A binder for the Thermoproteus UPF0248 protein B7L68_05985 has to handle two kinds of chemistry at once. The site combines a bulky tryptophan with positively charged arginine and lysine side chains, on a helical stretch bordered by loops and strands. Covering nonpolar surface is favorable, but burying a charge without a partner is costly.

Target sequence: MGHTPRSSGRSSARGRLLRPDAGTSVNPIRGILNKLRWTGQRGSIVYVNRGSPGDLAEISTEELAEIGHGGFTTKSGAYIPYHRVVEIRDGEGKVLLKRRR

Starting binder, a helical minibinder of 84 residues: QPPVDLEAVWNKAMSKAMVKARLAARNPGLKKKYVQEAVNIILSTYRSKLSPEEFAEKEKNEKDLRGFMSDMVDKLIKELEAAQ

Modelled complex:
């Protein structure tokens, strides 16, 4: 039986015919980072980081290790979920993505 | 000979994968098949352009290489669907 009656998300479930299949990532950040990596371009990533000045940190895309489904890891071993990312720039400083701070 | 131009390799790989992405957009019941074929085309393109050592390094650094390639192909398909 369908078992999420607590949400008007029934309308959301009924609207899913217009969306990609379940399990398909629609995360633009993963795509941008992959393009930079596989095109050999450098860039920078700004993300929310508690305790840093302004609660933001910035790293070069050269610091990326694994680019995963829900976030990326850095060469220092940190894991940064995509929802923390607020800005990505390419090596010329062009904004590729910007979100609310 | 000149160094490998990774942007050119990317553009070639995406152009070739576009054929399968169009098939996936037109055939939703076969989408997973065409996504996999597009991923194979992308990886084959990089194998043909990179040294074995360069490709192995890129492959080693991606915990779920086929997964993230599938996400890129899914983005292509979504863009094609929106353009229809």
């Amino acid at each position: 039986m369908g078992h999420t009656p607590r949400s008007s998300g029934r309308s959301s479930a009924r609207g899913r015919l217009l969306r990609p299949d379940a399990g398909t990532s629609v995360n633009p950040i993963r795509g941008i980072l992959n393009k930079l990596r596989w095109t050999g371009q450098r860039g920078s990533i700004v993300y929310v980081n508690r305790g840093s000045p302004g609660d933001l940190a910035e790293i070069s895309t050269e610091e990326l290790a694994e680019i995963g489904h829900g976030g990326f890891t850095t060469k220092s071993g940190a894991y940064i979920p995509y929802h923390r990312v607020v800005e990505i720039r390419d090596g010329e400083g062009k904004v590729l993505l910007k979100r609310r701070r | 000979q000149p160094p490998v131009d990774l942007e050119a390799v990317w553009n070639k790989a995406m152009s070739k994968a576009m054929v399968k992405a169009r098939l996936a957009a037109r055939n939703p019941g076969l989408k997973k098949k065409y996504v996999q074929e597009a991923v194979n085309i992308i990886l084959s393109t990089y194998r043909s352009k990179l040294s074995p050592e360069e490709f192995a390094e890129k492959e080693k650094n991606e915990k779920d290489l086929r997964g993230f390639m599938s996400d890129m192909v899914d983005k292509l398909i979504k863009e094609l669907e929106a353009a229809q």

None of these designs has been made or assayed, so every structure and binding effect is a prediction. Each round applies its replacements to the baseline, the best design up to that point, and is compared with it.

## Round 1: F68A/K78A

On the binder's third helix, F68 rests against target N34 and W38, while K78 has no lasting contact. With alanine at both, the design ranks about level, and the baseline stays. The binder shifts, and A68 only grazes target R30 and N34. The repositioning may compensate for the missing ring.

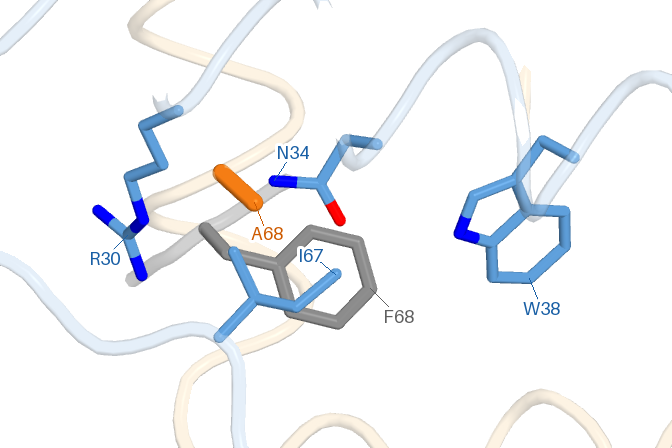
F68A near target R30, N34, W38 and I67, with the old side chain in gray, the new one in orange and target residues in blue. Only one of the repeated predictions is pictured each time, with dashes for its possible hydrogen bonds; the text goes by what most predictions agree on, which may be fewer bonds.

## Round 2: K63L/M69Y

Binder K63 lies against target E66, and M69 against target W38. The variant is less likely to bind, by the model, and is dropped. No reliable pose emerges. Leucine removes a positive charge beside an acid, and tyrosine is stiffer than methionine, so either could be responsible.

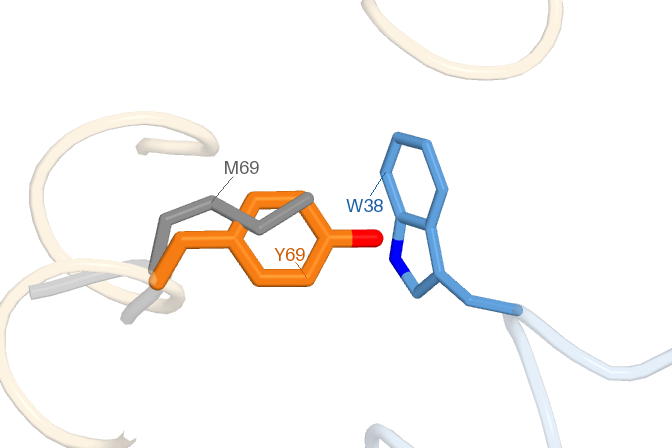
M69Y beside target W38, with the variant laid onto the baseline pose.

## Round 3: L6Q

L6, on the binder's first helix, covers target T39 and G40. Glutamine here is expected to reduce affinity, so leucine stays. The model cannot place the variant with confidence. An amide is probably a poor substitute for hydrocarbon against a threonine methyl group and a glycine.

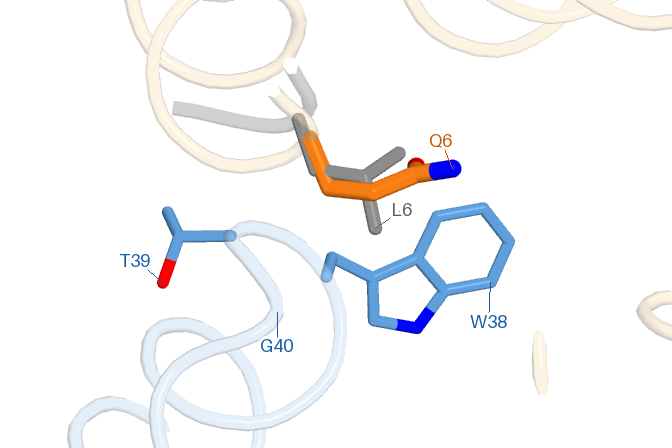
L6Q near target W38, T39 and G40, overlaid on the baseline pose.

## Round 4: L6I/F68Y

This pair alters the binder's L6, which touches target T39 and G40, and its F68, which touches target N34 and W38. The design ranks lower and is set aside, its position on the target uncertain. Isoleucine branches closer to the backbone and tyrosine adds a hydroxyl, but this round cannot separate their effects.

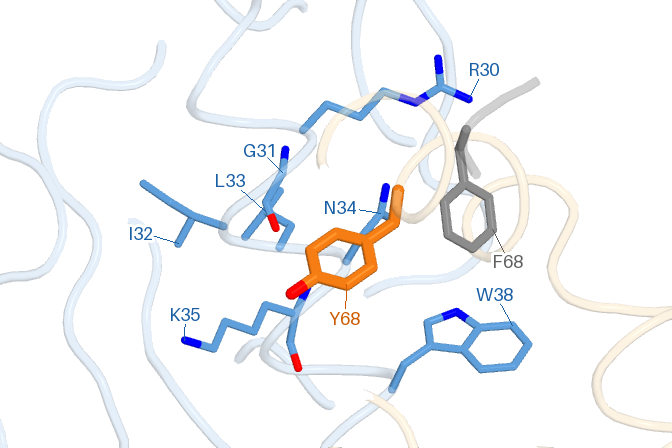
F68Y beside the target stretch from R30 to K35 and W38, overlaid on the baseline pose.

## Round 5: G67Q/M69I

Binder G67 has no persistent partner, while M69 meets target W38. The variant is expected to be a weaker binder and is not kept. It has no dependable pose. Glutamine adds bulk where there was no side chain, and isoleucine lacks methionine's flexible reach; either might disturb the fit.

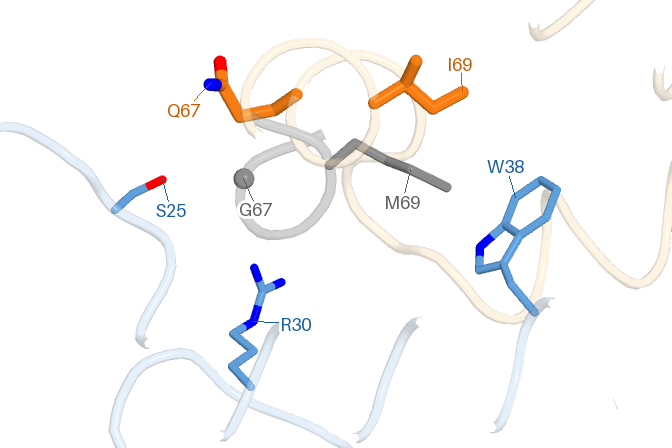
G67Q and M69I with target S25, R30 and W38.

## Round 6: L6N

Asparagine replaces the binder leucine that covers target T39 and G40. By the model, this design is less likely to bind, and L6 remains. The pose is again unresolved. Asparagine resembles leucine in outline, so together with glutamine it suggests that this position needs nonpolar character.

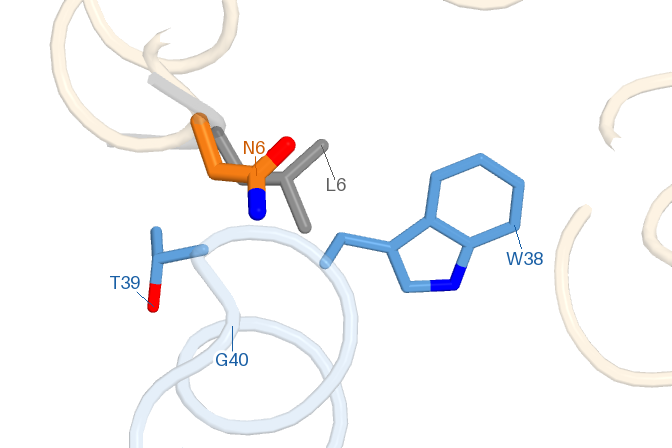
L6N near target W38, T39 and G40, overlaid on the baseline pose.

## Round 7: F68Y

Binder F68, against target N34 and W38, now becomes tyrosine on its own. The ranking is essentially unchanged, as is the baseline. Y68 lies against target R30 and N34, polar neighbors that can plausibly accommodate a hydroxyl. This points to L6I, alone or in combination, as the trouble in round 4, and suggests that shape also matters at position 6.

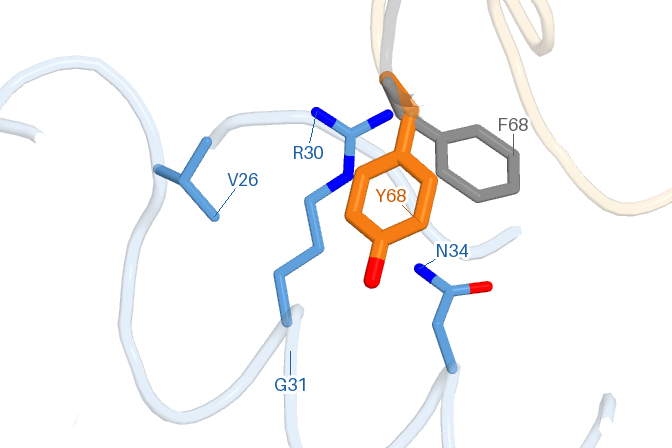
F68Y among target V26, R30, G31 and N34, with the earlier binder laid onto the new pose.

## Round 8: M69W

Tryptophan takes the place of binder M69, next to target W38. The replacement is expected to reduce affinity and is discarded. No convincing complex forms. Tyrosine, isoleucine and tryptophan have all appeared here in lower-ranked designs, which suggests a space suited to a slender, flexible chain, though only tryptophan is tested alone.

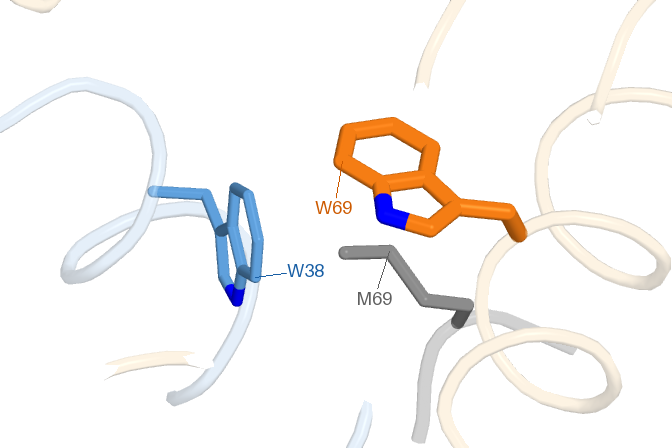
M69W beside target W38.

## Round 9: T45V/K49H

Neither T45 nor K49, both on the binder's second helix, touches the target consistently. The variant ranks higher and becomes the baseline. V45 and H49 make no regular contact either, although binder F68 now reaches target G31. The contacts do not explain the gain; an indirect effect on helix packing is possible, from either replacement.

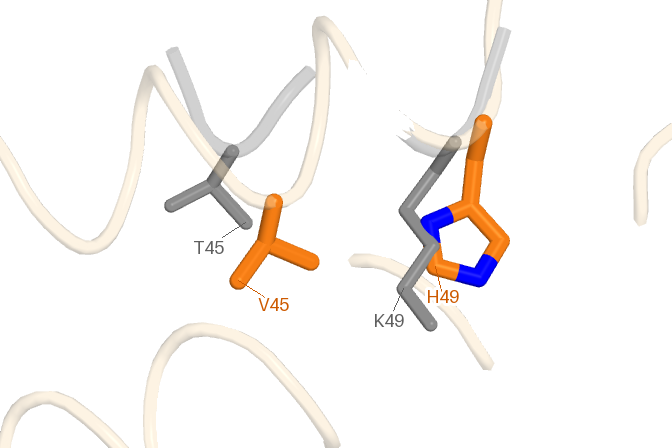
T45V and K49H, with no target residue close enough to be drawn.

## Round 10: F68A

In this baseline, binder F68 sits against target G31 and N34. Alanine is expected to make a weaker binder, so the ring stays. A68 merely brushes target R30 and N34, and the binder moves, losing hydrogen bonds from its N61 to target I67 and its E62 to target N34. Given round 1, the ring's value seems to depend on the surrounding sequence and pose.

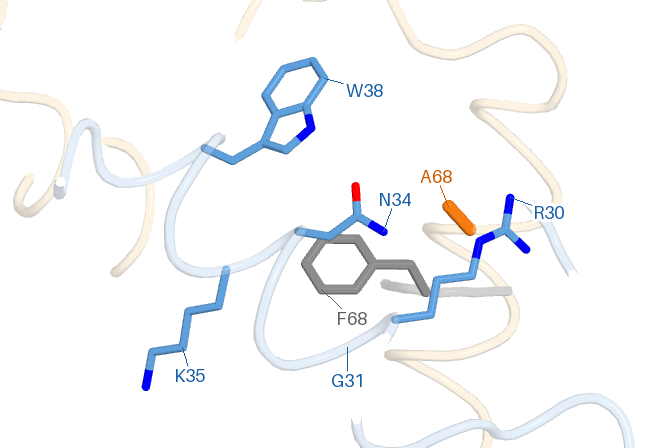
F68A near target R30, G31, N34, K35 and W38.

## Round 11: E7R/F68L

Binder E7 shares a backbone-to-backbone hydrogen bond with target T39, and F68 covers target G31 and N34. The pair ranks lower and is not carried forward. In a shifted pose, R7 only skims target T39 and G40, while L68 meets target N34, K35 and W38. Binder L6 loses target T39, and binder W10 loses target K35 and W38. Loosening the first helix may be the cost, whichever replacement causes it.

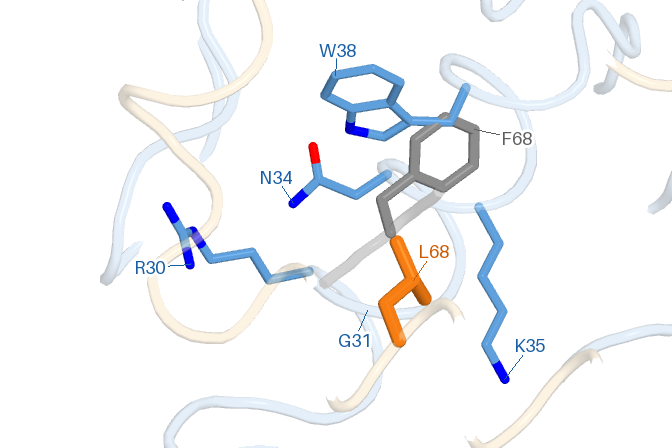
F68L near target R30, G31, N34, K35 and W38.

## Round 12: K58Y

K58, on the binder's third helix, lies against target W38 and hydrogen-bonds to the backbone of target R37. With tyrosine, the design is far more likely to bind, by the model, and becomes the baseline.

Y58 packs against target W38, and the binder resettles. Its L43 and N61 now touch that tryptophan too, and its D64 forms a salt bridge with target R37. Some contacts go: binder L6 with target G40, binder F55 with target W38, and a backbone hydrogen bond between binder N61 and target R37. An aromatic ring probably encloses the tryptophan better, and removing a positive charge near an arginine may also help.

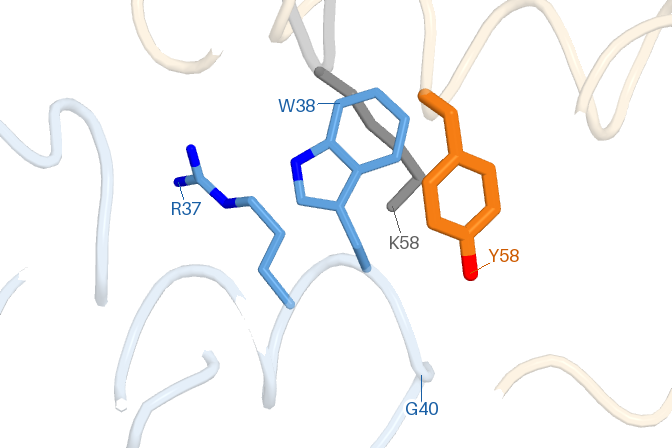
K58Y beside target R37, W38 and G40.

## Round 13: F68G/K75Q

Binder F68 now spans target R30, G31 and N34, and K75 leans on target V26. The variant is expected to be a much weaker binder and is dropped. It has no trustworthy pose. Glycine removes the ring and tends to destabilize helices, a likely cause, although K75Q may contribute.

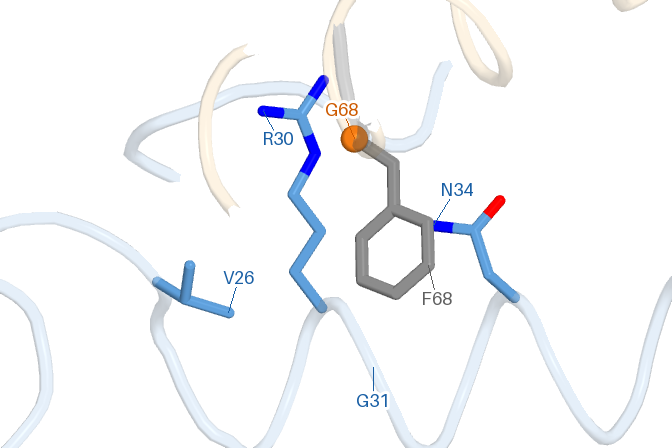
F68G near target V26, R30, G31 and N34, overlaid on the baseline pose.

## Round 14: D71G/K78R

Binder D71 forms a salt bridge with target R30, hydrogen-bonds to target H69, and touches both that histidine and target V26. Binder K78 just grazes target T24. The design ranks far lower, with no settled pose, and the baseline holds. Losing the aspartate's polar network seems the likelier cause than exchanging one positive residue for another, but neither is tested alone.

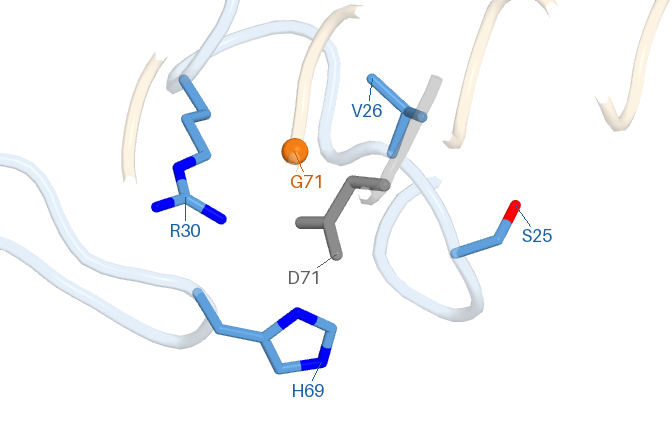
D71G near target S25, V26, R30 and H69, overlaid on the baseline pose.

## Round 15: Y46R

Y46, on the binder's second helix, both packs against target W38 and hydrogen-bonds to its backbone. Arginine is expected to reduce affinity sharply, so tyrosine stays. The model finds no clear placement. Arginine can donate hydrogen bonds, but it probably cannot reproduce the ring's fit, and it brings charge to an already positive site.

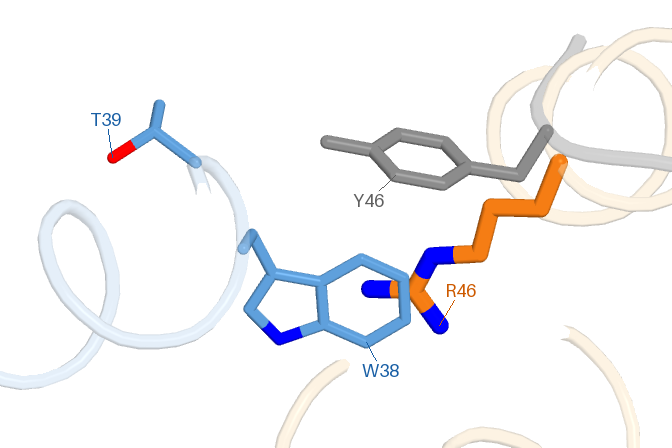
Y46R beside target W38 and T39, overlaid on the baseline pose.

## Round 16: L65F/A82E

Binder L65 touches target W38, while A82, near the chain's end, has no regular partner. This variant is much less likely to bind, by the model, and is set aside. Its pose is uncertain. Phenylalanine may overfill the space around the tryptophan, though an effect of A82E cannot be excluded.

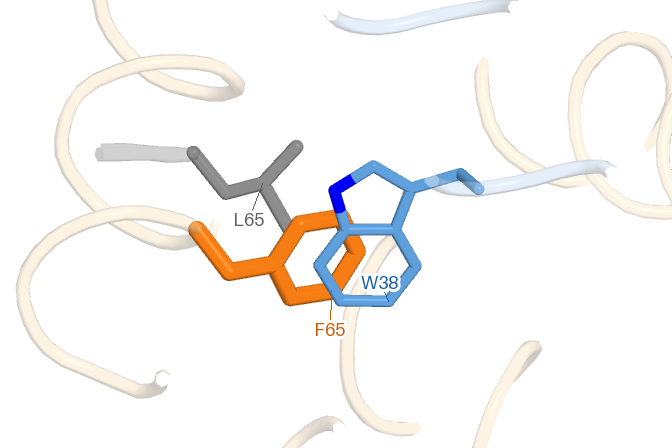
L65F beside target W38, overlaid on the baseline pose.

## Round 17: K32R/N61H

K32, on the binder's second helix, makes no sustained contact. Binder N61 hydrogen-bonds to target R37 and lies against both it and target W38. The pair is expected to enhance affinity and enters the baseline. R32 also lacks a steady partner, while H61 keeps the bond and packing with target R37 but leaves the tryptophan. A histidine ring may suit the arginine's flat end, but the credit cannot be assigned to either replacement.

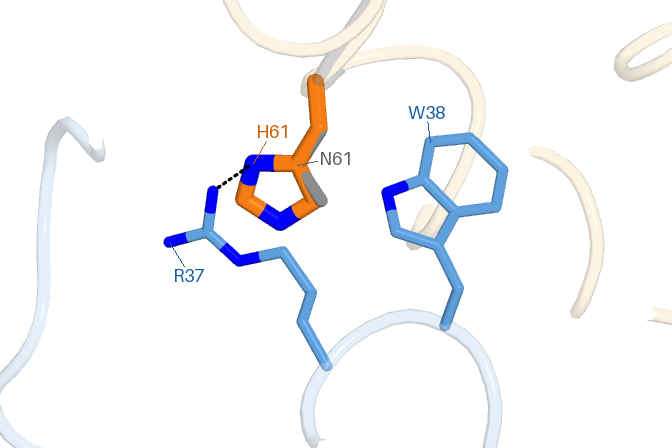
N61H beside target R37 and W38, with the earlier binder laid onto the new pose.

## Round 18: R26A

R26, on the binder's first helix, has no lasting target contact. With alanine the design ranks about the same, and the baseline is retained. The pose shifts, but A26 gains no partner, consistent with a position outside the interface.

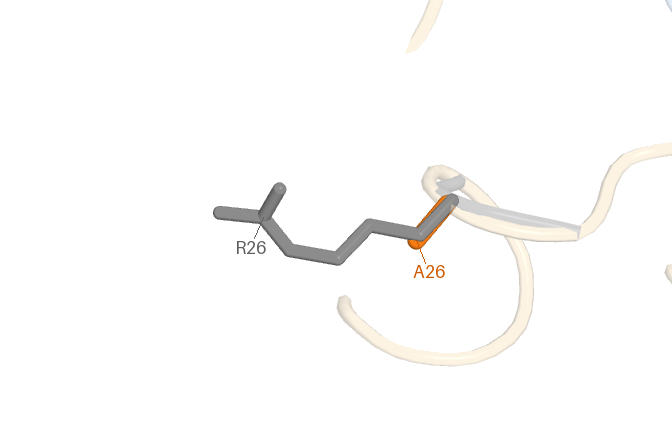
R26A, with the earlier binder laid onto the new pose and no target residue close enough to be drawn.

## Round 19: H61G/F68L

Binder H61 hydrogen-bonds to and packs against target R37, while F68 covers target V26, R30, G31 and N34. The variant is expected to be a far weaker binder and is not kept. No credible pose remains. Two rings disappear together and glycine may loosen the helix, so the causes cannot be separated.

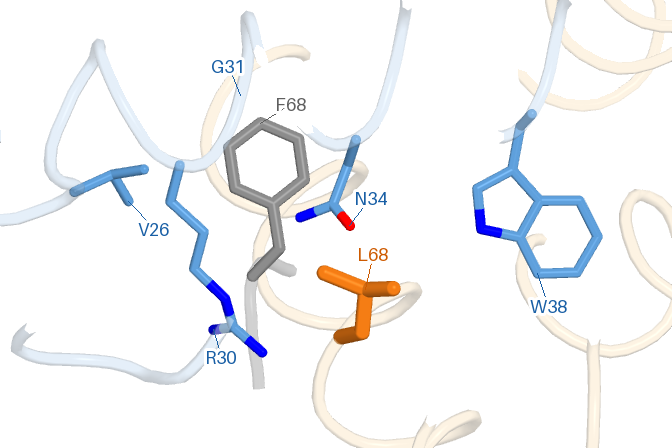
H61G/F68L at binder position 68, near target V26, R30, G31, N34 and W38.

## What this target wants

The best design comes from round 17 and carries K32R/T45V/K49H/K58Y/N61H. It ranks far higher than the start, and its interface is predicted with confidence.

Final sequence: QPPVDLEAVWNKAMSKAMVKARLAARNPGLKRKYVQEAVNIILSVYRSHLSPEEFAEYEKHEKDLRGFMSDMVDKLIKELEAAQ

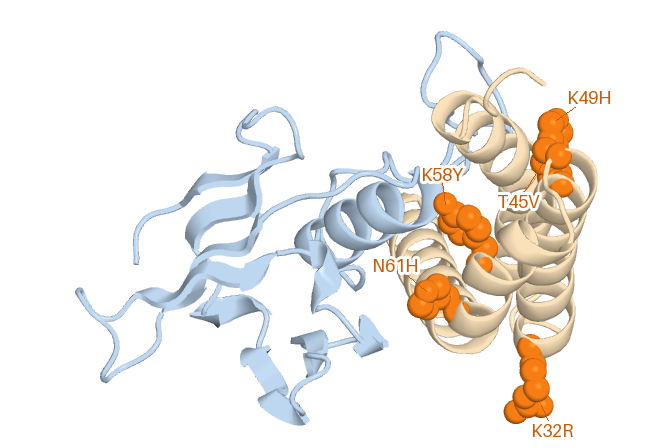
The final complex, with the target in pale blue, the binder in pale orange and side chains that differ from the start as orange spheres.

Above all, the predictions favor enclosing target W38 in nonpolar and aromatic side chains, here the binder's W10, I42, L43, Y46, Y58 and L65. Tyrosine suits position 46, where it also bonds to the target's backbone, and position 58, where it gives the clearest gain from a single replacement. Nearby, leucine is preferred at binder position 6, against target T39.

Around that center, the predictions favor partners for the target's arginines: binder H61 and D64 for R37, and binder D71 for R30. Binder position 68 is best served by an aromatic ring over target V26, R30, G31 and N34; alanine is tolerated there only in an early design.

The predictions argue against polar residues at binder position 6, positive charges at 46 or 58, and tryptophan at 69. Less certainly, because these come from paired replacements, they also discourage extra bulk at 65 and glycine in place of the third helix's contact residues.